# Side-chain replacements in a minibinder against an IraD/Gp25-like protein

The target was an IraD/Gp25-like domain-containing protein from Desulfovibrionaceae, possibly a single domain of it, with this sequence: MSIAIFAQDIALDDTLQAKVAADGTLVLTDGVDTGIQDIWLALRTYLGTLFYHKDFGSLVPDWIKEESNPSSRLAFALEVQRTIRTDPRVVVGSERCKVIAWDKMGITAEAAWRFIDVDHEYNLTFAVNETGKMKQVLADAKPNANTTSF

The starting design was a minibinder of 91 residues: MSNYEKMLERFSKEEVNNILALSPKPYGETNPITLEAIEELYTNLKDAVSIYGSQAEYEKENEDEEYYEELEMYKNYKDYYERFKKFRAEQ

Predicted starting complex, target first:
């Protein structure tokens, strides 16, 4: 698999700080992992806060103040999919989002997409709490599409 | 004849309002429904069908009010999508 379109980047932990290996060097992402990290950054960056890239980010945190109903779940999922679609390495139309839980403590959702030239669908489960902060959720309870080829 | 009026030949006023609500732009009021708008609405309808279908499938085992609400939305928006597809093809 060619990784030229993904390049390398500094791997980030859940708090957006650089990961450091046991020997003190920076951990790097490469290939598809760079793309996955970039999608996550786009979702958790509030849209318009980067003055040099005003169209980077998402409005996902805005929905925490709304009540769960079919219309709000659709609007939330559409915003997640819009954000994923802004990455030029994503196959347009492959992006999907499903709301797993939405209550006064927060929203949990699963997003999925495919990258161009990659024969595997990736997904990301994340949560938005009542203050609008976002965290990635590790999905240990079921097979993860990250390792499933098709 | 405007595209709004053409939509009313194929959809009820309520159905048109539901379709137009898929865009943040107030189509039919201050924004004309151009060919570009029709393409946007078509894409949003396709997405809505997929989203509601996935949500209903996820909630299927609950068989509660939320599941049936999502299933109803799926059926409605699938119907809107198929009818809008024909409308779009005429433009």
């Amino acid at each position: 698999m060619s990784i030229a379109i993904f390049a390398q980047d500094i791997a980030l932990d859940d708090t957006l700080q650089a990961k450091v290996a046991a020997d003190g060097t920076l951990v790097l992402t490469d290939g598809v992992d760079t793309g996955i990290q970039d999608i996550w950054l786009a979702l958790r960056t509030y849209l318009g806060t980067l003055f040099y890239h005003k169209d980077f980010g998402s409005l996902v945190p805005d929905w925490i103040k709304e009540e769960s109903n079919p219309s709000s779940r659709l609007a939330f999922a559409l915003e997640v999919q819009r954000t994923i679609r802004t990455d030029p390495r994503v196959v347009v139309g492959s992006e999907r989002c499903k709301v797993i839980a939405w209550d006064k403590m927060g929203i949990t959702a699963e997003a999925a997409w495919r990258f161009i030239d990659v024969d595997h669908e990736y997904n990301l489960t994340f949560a938005v709490n009542e203050t609008g902060k976002m965290k990635q959720v590790l999905a240990d309870a079921k097979p993860n599409a990250n390792t499933t080829s098709f | 004849m405007s595209n709004y009026e053409k939509m009313l030949e194929r959809f009820s006023k309520e159905e048109v309002n539901n379709i137009l609500a898929l865009s943040p732009k107030p189509y039919g009021e201050t924004n004309p429904i151009t060919l570009e708008a029709i393409e946007e609405l078509y894409t949003n309808l396709k997405d809505a069908v997929s989203i509601y279908g996935s949500q209903a499938e996820y909630e299927k085992e609950n068989e509660d009010e939320e599941y049936y609400e999502e299933l109803e939305m799926y059926k409605n928006y699938k119907d809107y999508y198929e009818r809008f597809k024909k409308f779009r093809a005429e433009q």

The site on the target had a helical part (P70, S71, R73, L74, A77, L78, Q81 and R85), a strand running from R96 to I100, and the loop residue S68. Binder helix 3 lay against both the helical part and the strand, while binder helix 4 met target P70 and R73.

Nothing here was measured: the structures and the effects on binding came from a structure prediction model and are best read as plausible estimates. Each step made one replacement in the baseline, meaning the best design up to that point, and was judged against it.

## The middle of helix 3 and the target strand

Step 1 was I51L. Binder I51 sat at the centre of the interface, against target L74, A77, L78 and Q81. The replacement was predicted to impair binding severely, and the starting design remained the baseline. The variant could not be placed on the target with confidence. Leucine has the same volume as isoleucine but branches one carbon farther from the backbone, so shape probably mattered here as well as hydrophobicity.

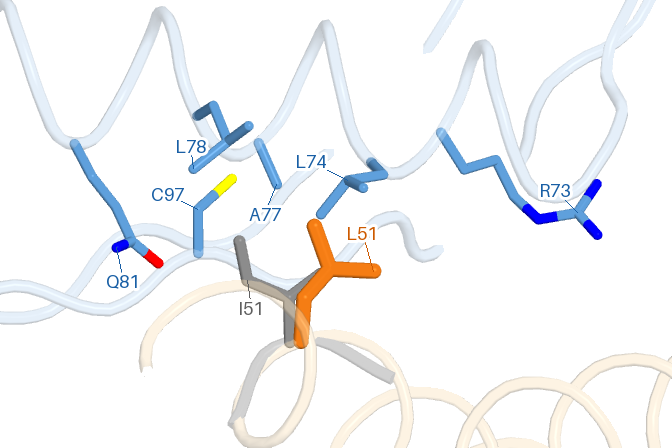
I51L, with the variant overlaid on the baseline pose near target L74, A77, L78 and Q81, showing the old side chain in gray, the new one in orange and target residues in blue. Dashes in these pictures mark polar contacts in a single prediction; the description keeps to bonds found in a majority of the models.

Step 2, I51Y, put an aromatic ring in place of the same isoleucine and its contacts along the target helix. The result was a large predicted loss, and the variant was dropped. No reliable binding pose emerged, possibly because tyrosine was too bulky for the space between the helices.

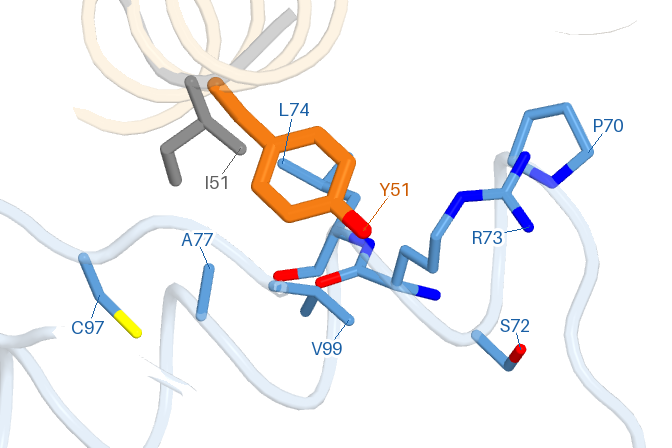
I51Y, overlaid on the baseline pose, with target R73, L74, A77, C97 and V99.

In step 3, S54T added a methyl group to a binder serine that only grazed target K98. Predicted binding was essentially unchanged, and serine stayed. Threonine made the same glancing contact, which suggests that the methyl group found little to bury itself against.

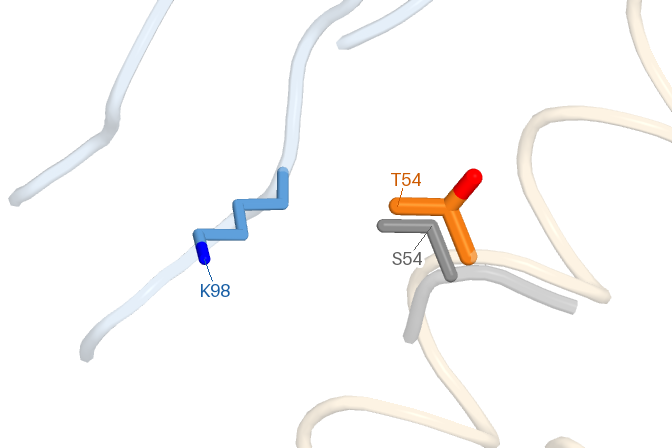
S54T beside target K98.

Step 4, I51V, shortened the isoleucine that lay among target L74, A77, L78 and Q81. The complex was predicted to be about as stable as before, so I51 was retained. Valine held on to L74 and L78 but no longer reached A77 or Q81. Like isoleucine, it branches at the β-carbon, which may explain why it was tolerated where leucine and tyrosine were not.

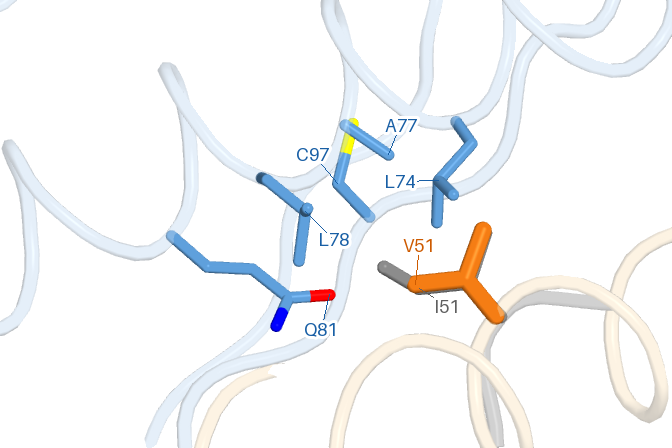
I51V among target L74, A77, L78 and Q81.

Step 5 was Q55S, at a binder glutamine that rested on target V99 and hydrogen-bonded to its backbone. This was predicted to impair binding and was not kept. The pose of the variant was uncertain. Serine can also form hydrogen bonds, but it was probably too short to reach the strand.

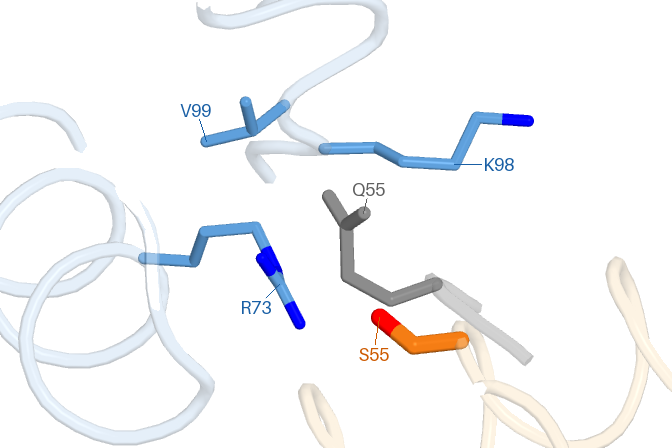
Q55S with target R73, K98 and V99.

Step 6, Y58E, replaced a binder tyrosine that lay against target K98 and I100. It was predicted to destabilize the complex greatly, and the baseline stood. There was no dependable pose from which to read new contacts. Glutamate might in principle pair with the lysine, but it likely could not substitute for a ring covering I100 and the aliphatic stem of K98.

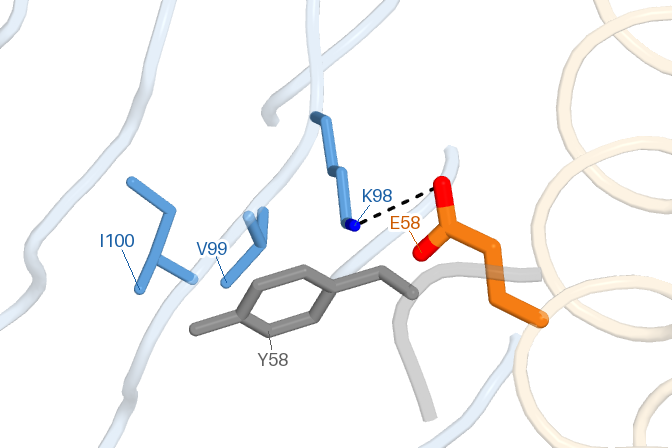
Y58E next to target K98, V99 and I100.

## The earlier part of helix 3

Step 7 was N44T, at a binder asparagine with no consistent target contact. It brought a large predicted gain and became the baseline. T44 packed against target L78, a leucine also touched by binder I51. The threonine methyl group plausibly extended that hydrophobic patch in a way the polar amide could not.

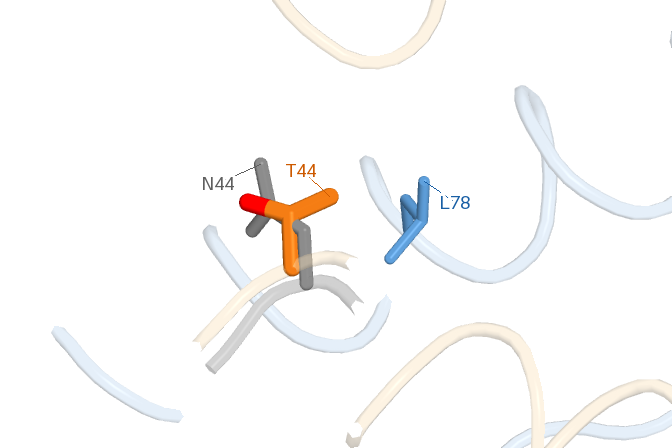
N44T beside target L78.

## Helix 4 and the central contact

In step 8, E69P replaced a glutamate in binder helix 4 that only brushed target P70 and R73. A large loss was predicted, and the replacement was rejected. The binder adopted a different pose, in which P69 had no lasting contact with the target. Proline lacks the backbone amide hydrogen that a helix uses for hydrogen bonding, so it may have distorted the segment that presents the neighbouring acidic residues.

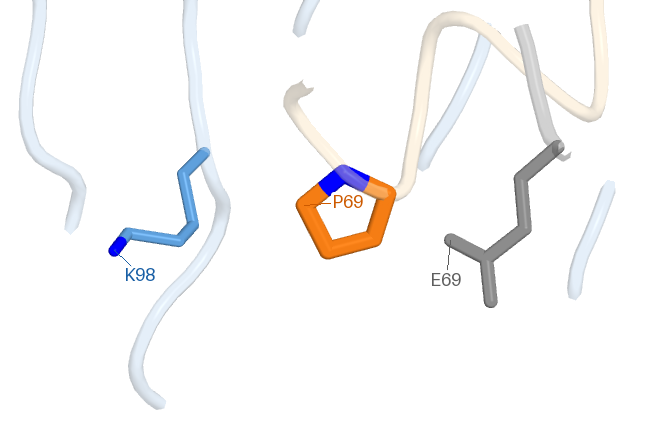
E69P, with the baseline binder overlaid on the new pose and target K98 drawn.

Step 9 was E70W. In the baseline, binder E70 touched target P70 and formed a salt bridge with target R73. Tryptophan was predicted to impair binding sharply and was discarded. It lay against both residues but could not supply the salt bridge. Elsewhere, binder D47 gained packing with target L78 and binder E69 with target P70, while binder Q55 lost its packing with target V99. The added contacts apparently did not make up for the missing charge and the looser fit at the strand.

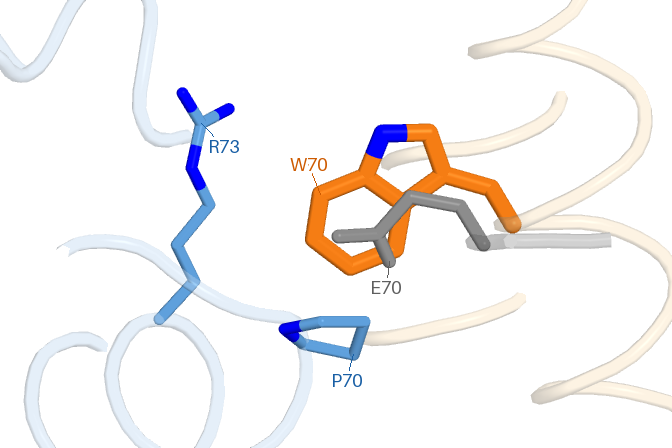
E70W with target P70 and R73.

Step 10 repeated I51Y, now with T44 present and the isoleucine still against target L74, A77, L78 and Q81. It was again predicted to destabilize the complex strongly, and I51 stayed. This time tyrosine touched the same residues and hydrogen-bonded to the backbone of target C97, but the binder sat differently. Making room for the ring probably cost more than the hydrogen bond returned.

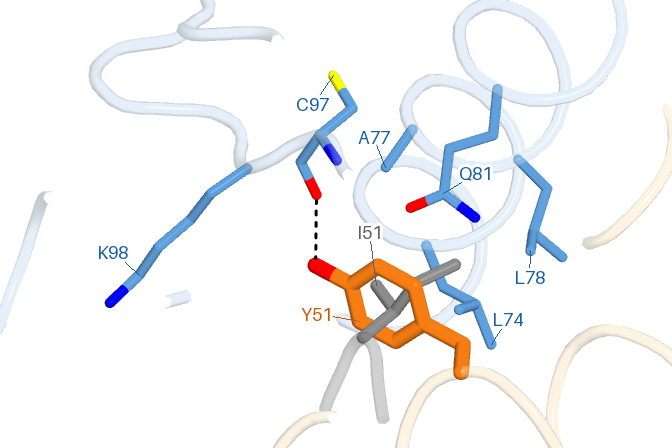
I51Y with target L74, A77, L78, Q81 and C97.

Step 11, E70D, removed a methylene from the binder glutamate that contacted target P70 and paired with R73. It was predicted to improve binding and joined T44 in the baseline. D70 kept the salt bridge and gave up the contact with target P70, while binder E69 now packed against that proline and formed its own salt bridge with R73. The shorter acid may have preserved the charge that tryptophan removed while letting its neighbour engage.

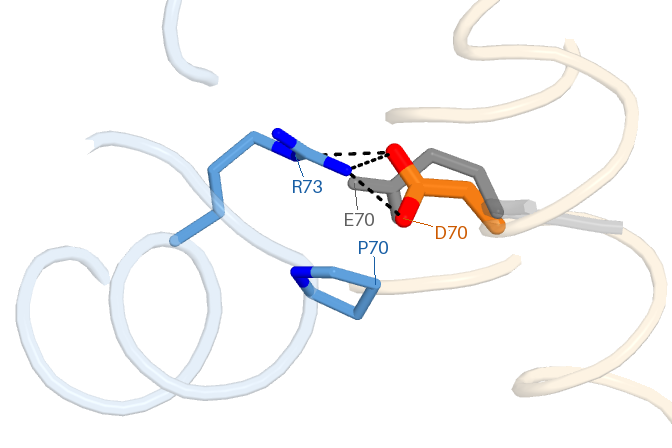
E70D with target P70 and R73.

## The margins of the interface

Step 12 was E57S, at a helix 3 glutamate that made no persistent contact with the target. The outcome was a predicted loss, so glutamate remained. Serine made no steady contact either, and the contacts did not explain the result.

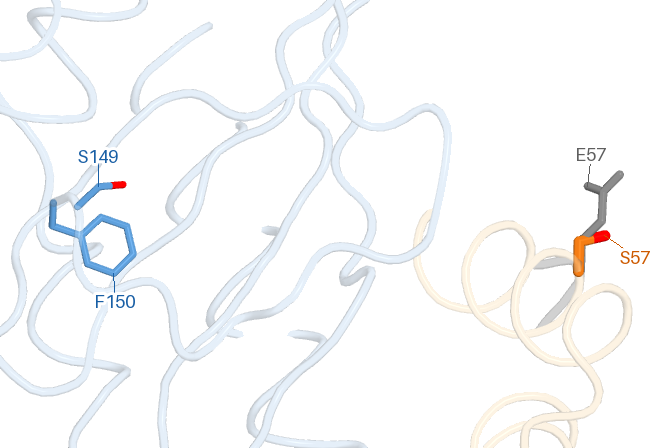
E57S with target S149 and F150.

In step 13, S54I placed a larger hydrophobic side chain where binder S54 had skimmed target K98. The prediction showed no appreciable change, and the baseline was kept. I54 packed against target R96 and K98, but binder Q55 lost the packing it had with K98 in the baseline. These effects may have cancelled, or, given the similar result with threonine, this position may simply contribute little.

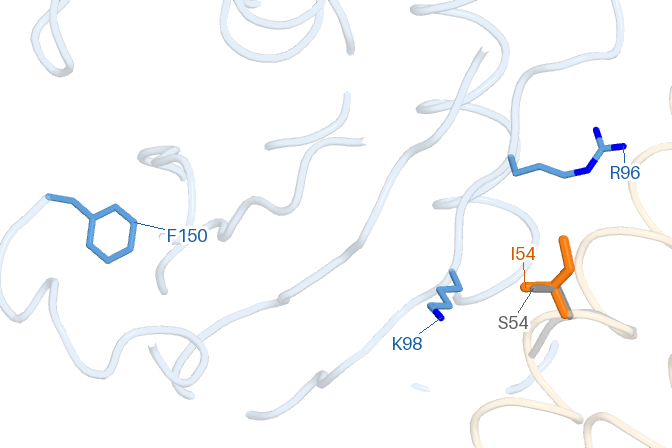
S54I near target R96, K98 and F150.

Step 14, E66A, truncated a helix 4 glutamate that both lay against target R73 and formed a salt bridge with it. This was predicted to leave binding about the same and was not carried forward. Alanine scarcely reached the arginine. With binder E69 and D70 also available to pair with R73, E66 was probably redundant.

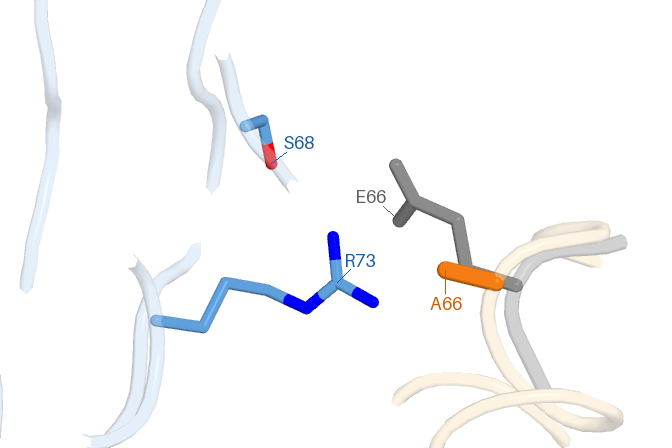
E66A with target S68 and R73.

Step 15, D47E, lengthened the helix 3 aspartate that formed a salt bridge with target R85. The predicted loss was large, and aspartate was retained. The pose changed, and E47 rested against target R82 with no bridge to R85. Since the charge was the same, the original pairing likely depended on side-chain length.

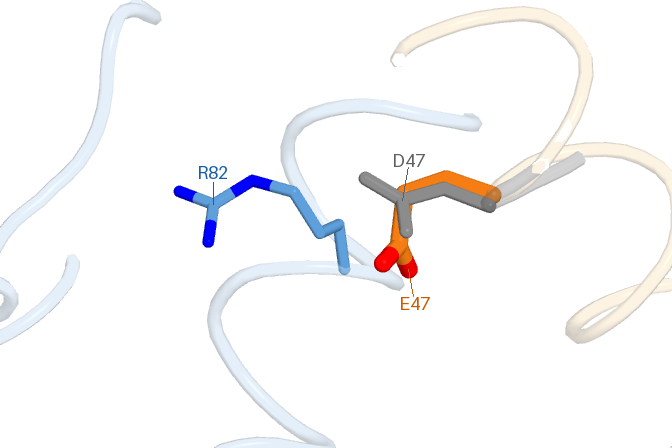
D47E, with the baseline binder overlaid on the new pose and target R82 drawn.

## The interface as a whole

The best design of the series carried N44T and E70D. Its interface was modelled with confidence, and it showed a large predicted gain over the start.

Its sequence was: MSNYEKMLERFSKEEVNNILALSPKPYGETNPITLEAIEELYTTLKDAVSIYGSQAEYEKENEDEEYYEDLEMYKNYKDYYERFKKFRAEQ

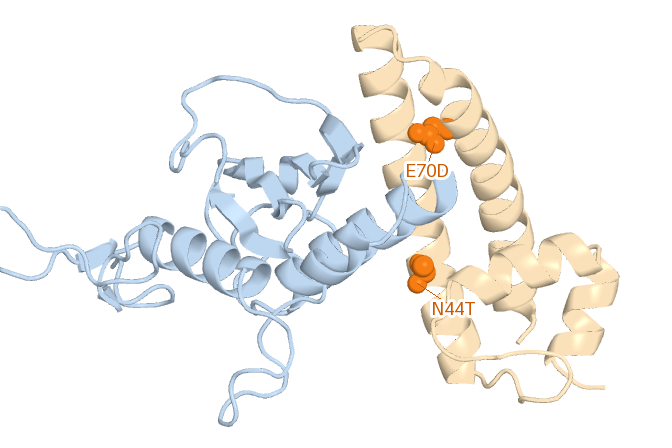
The whole final complex, with the target in pale blue, the binder in pale orange and the side chains from N44T and E70D as orange spheres.

Against target L74, A77 and L78, the predictions favored compact side chains on binder helix 3: threonine at 44 and a β-branched hydrophobic residue at 51, either isoleucine or valine. Binder A48, Y52 and M73 added packing around target L74 and P70 but were never varied. Along the target strand, the preferred binder residues were Q55, long enough to hydrogen-bond to the V99 backbone, and an aromatic Y58 over K98 and I100.

At the target arginines, the predictions favored short acids, with binder D47 facing R85 and binder D70, supported by E69, facing R73. Binder position 54 tolerated threonine and isoleucine, and position 66 tolerated alanine with those other acids present, whereas glutamate was preferred to serine at 57 for no evident reason. The changes they argued against were leucine or tyrosine at 51, serine at 55, glutamate at 47 or 58, proline at 69, and a bulky neutral ring in place of the acid at 70.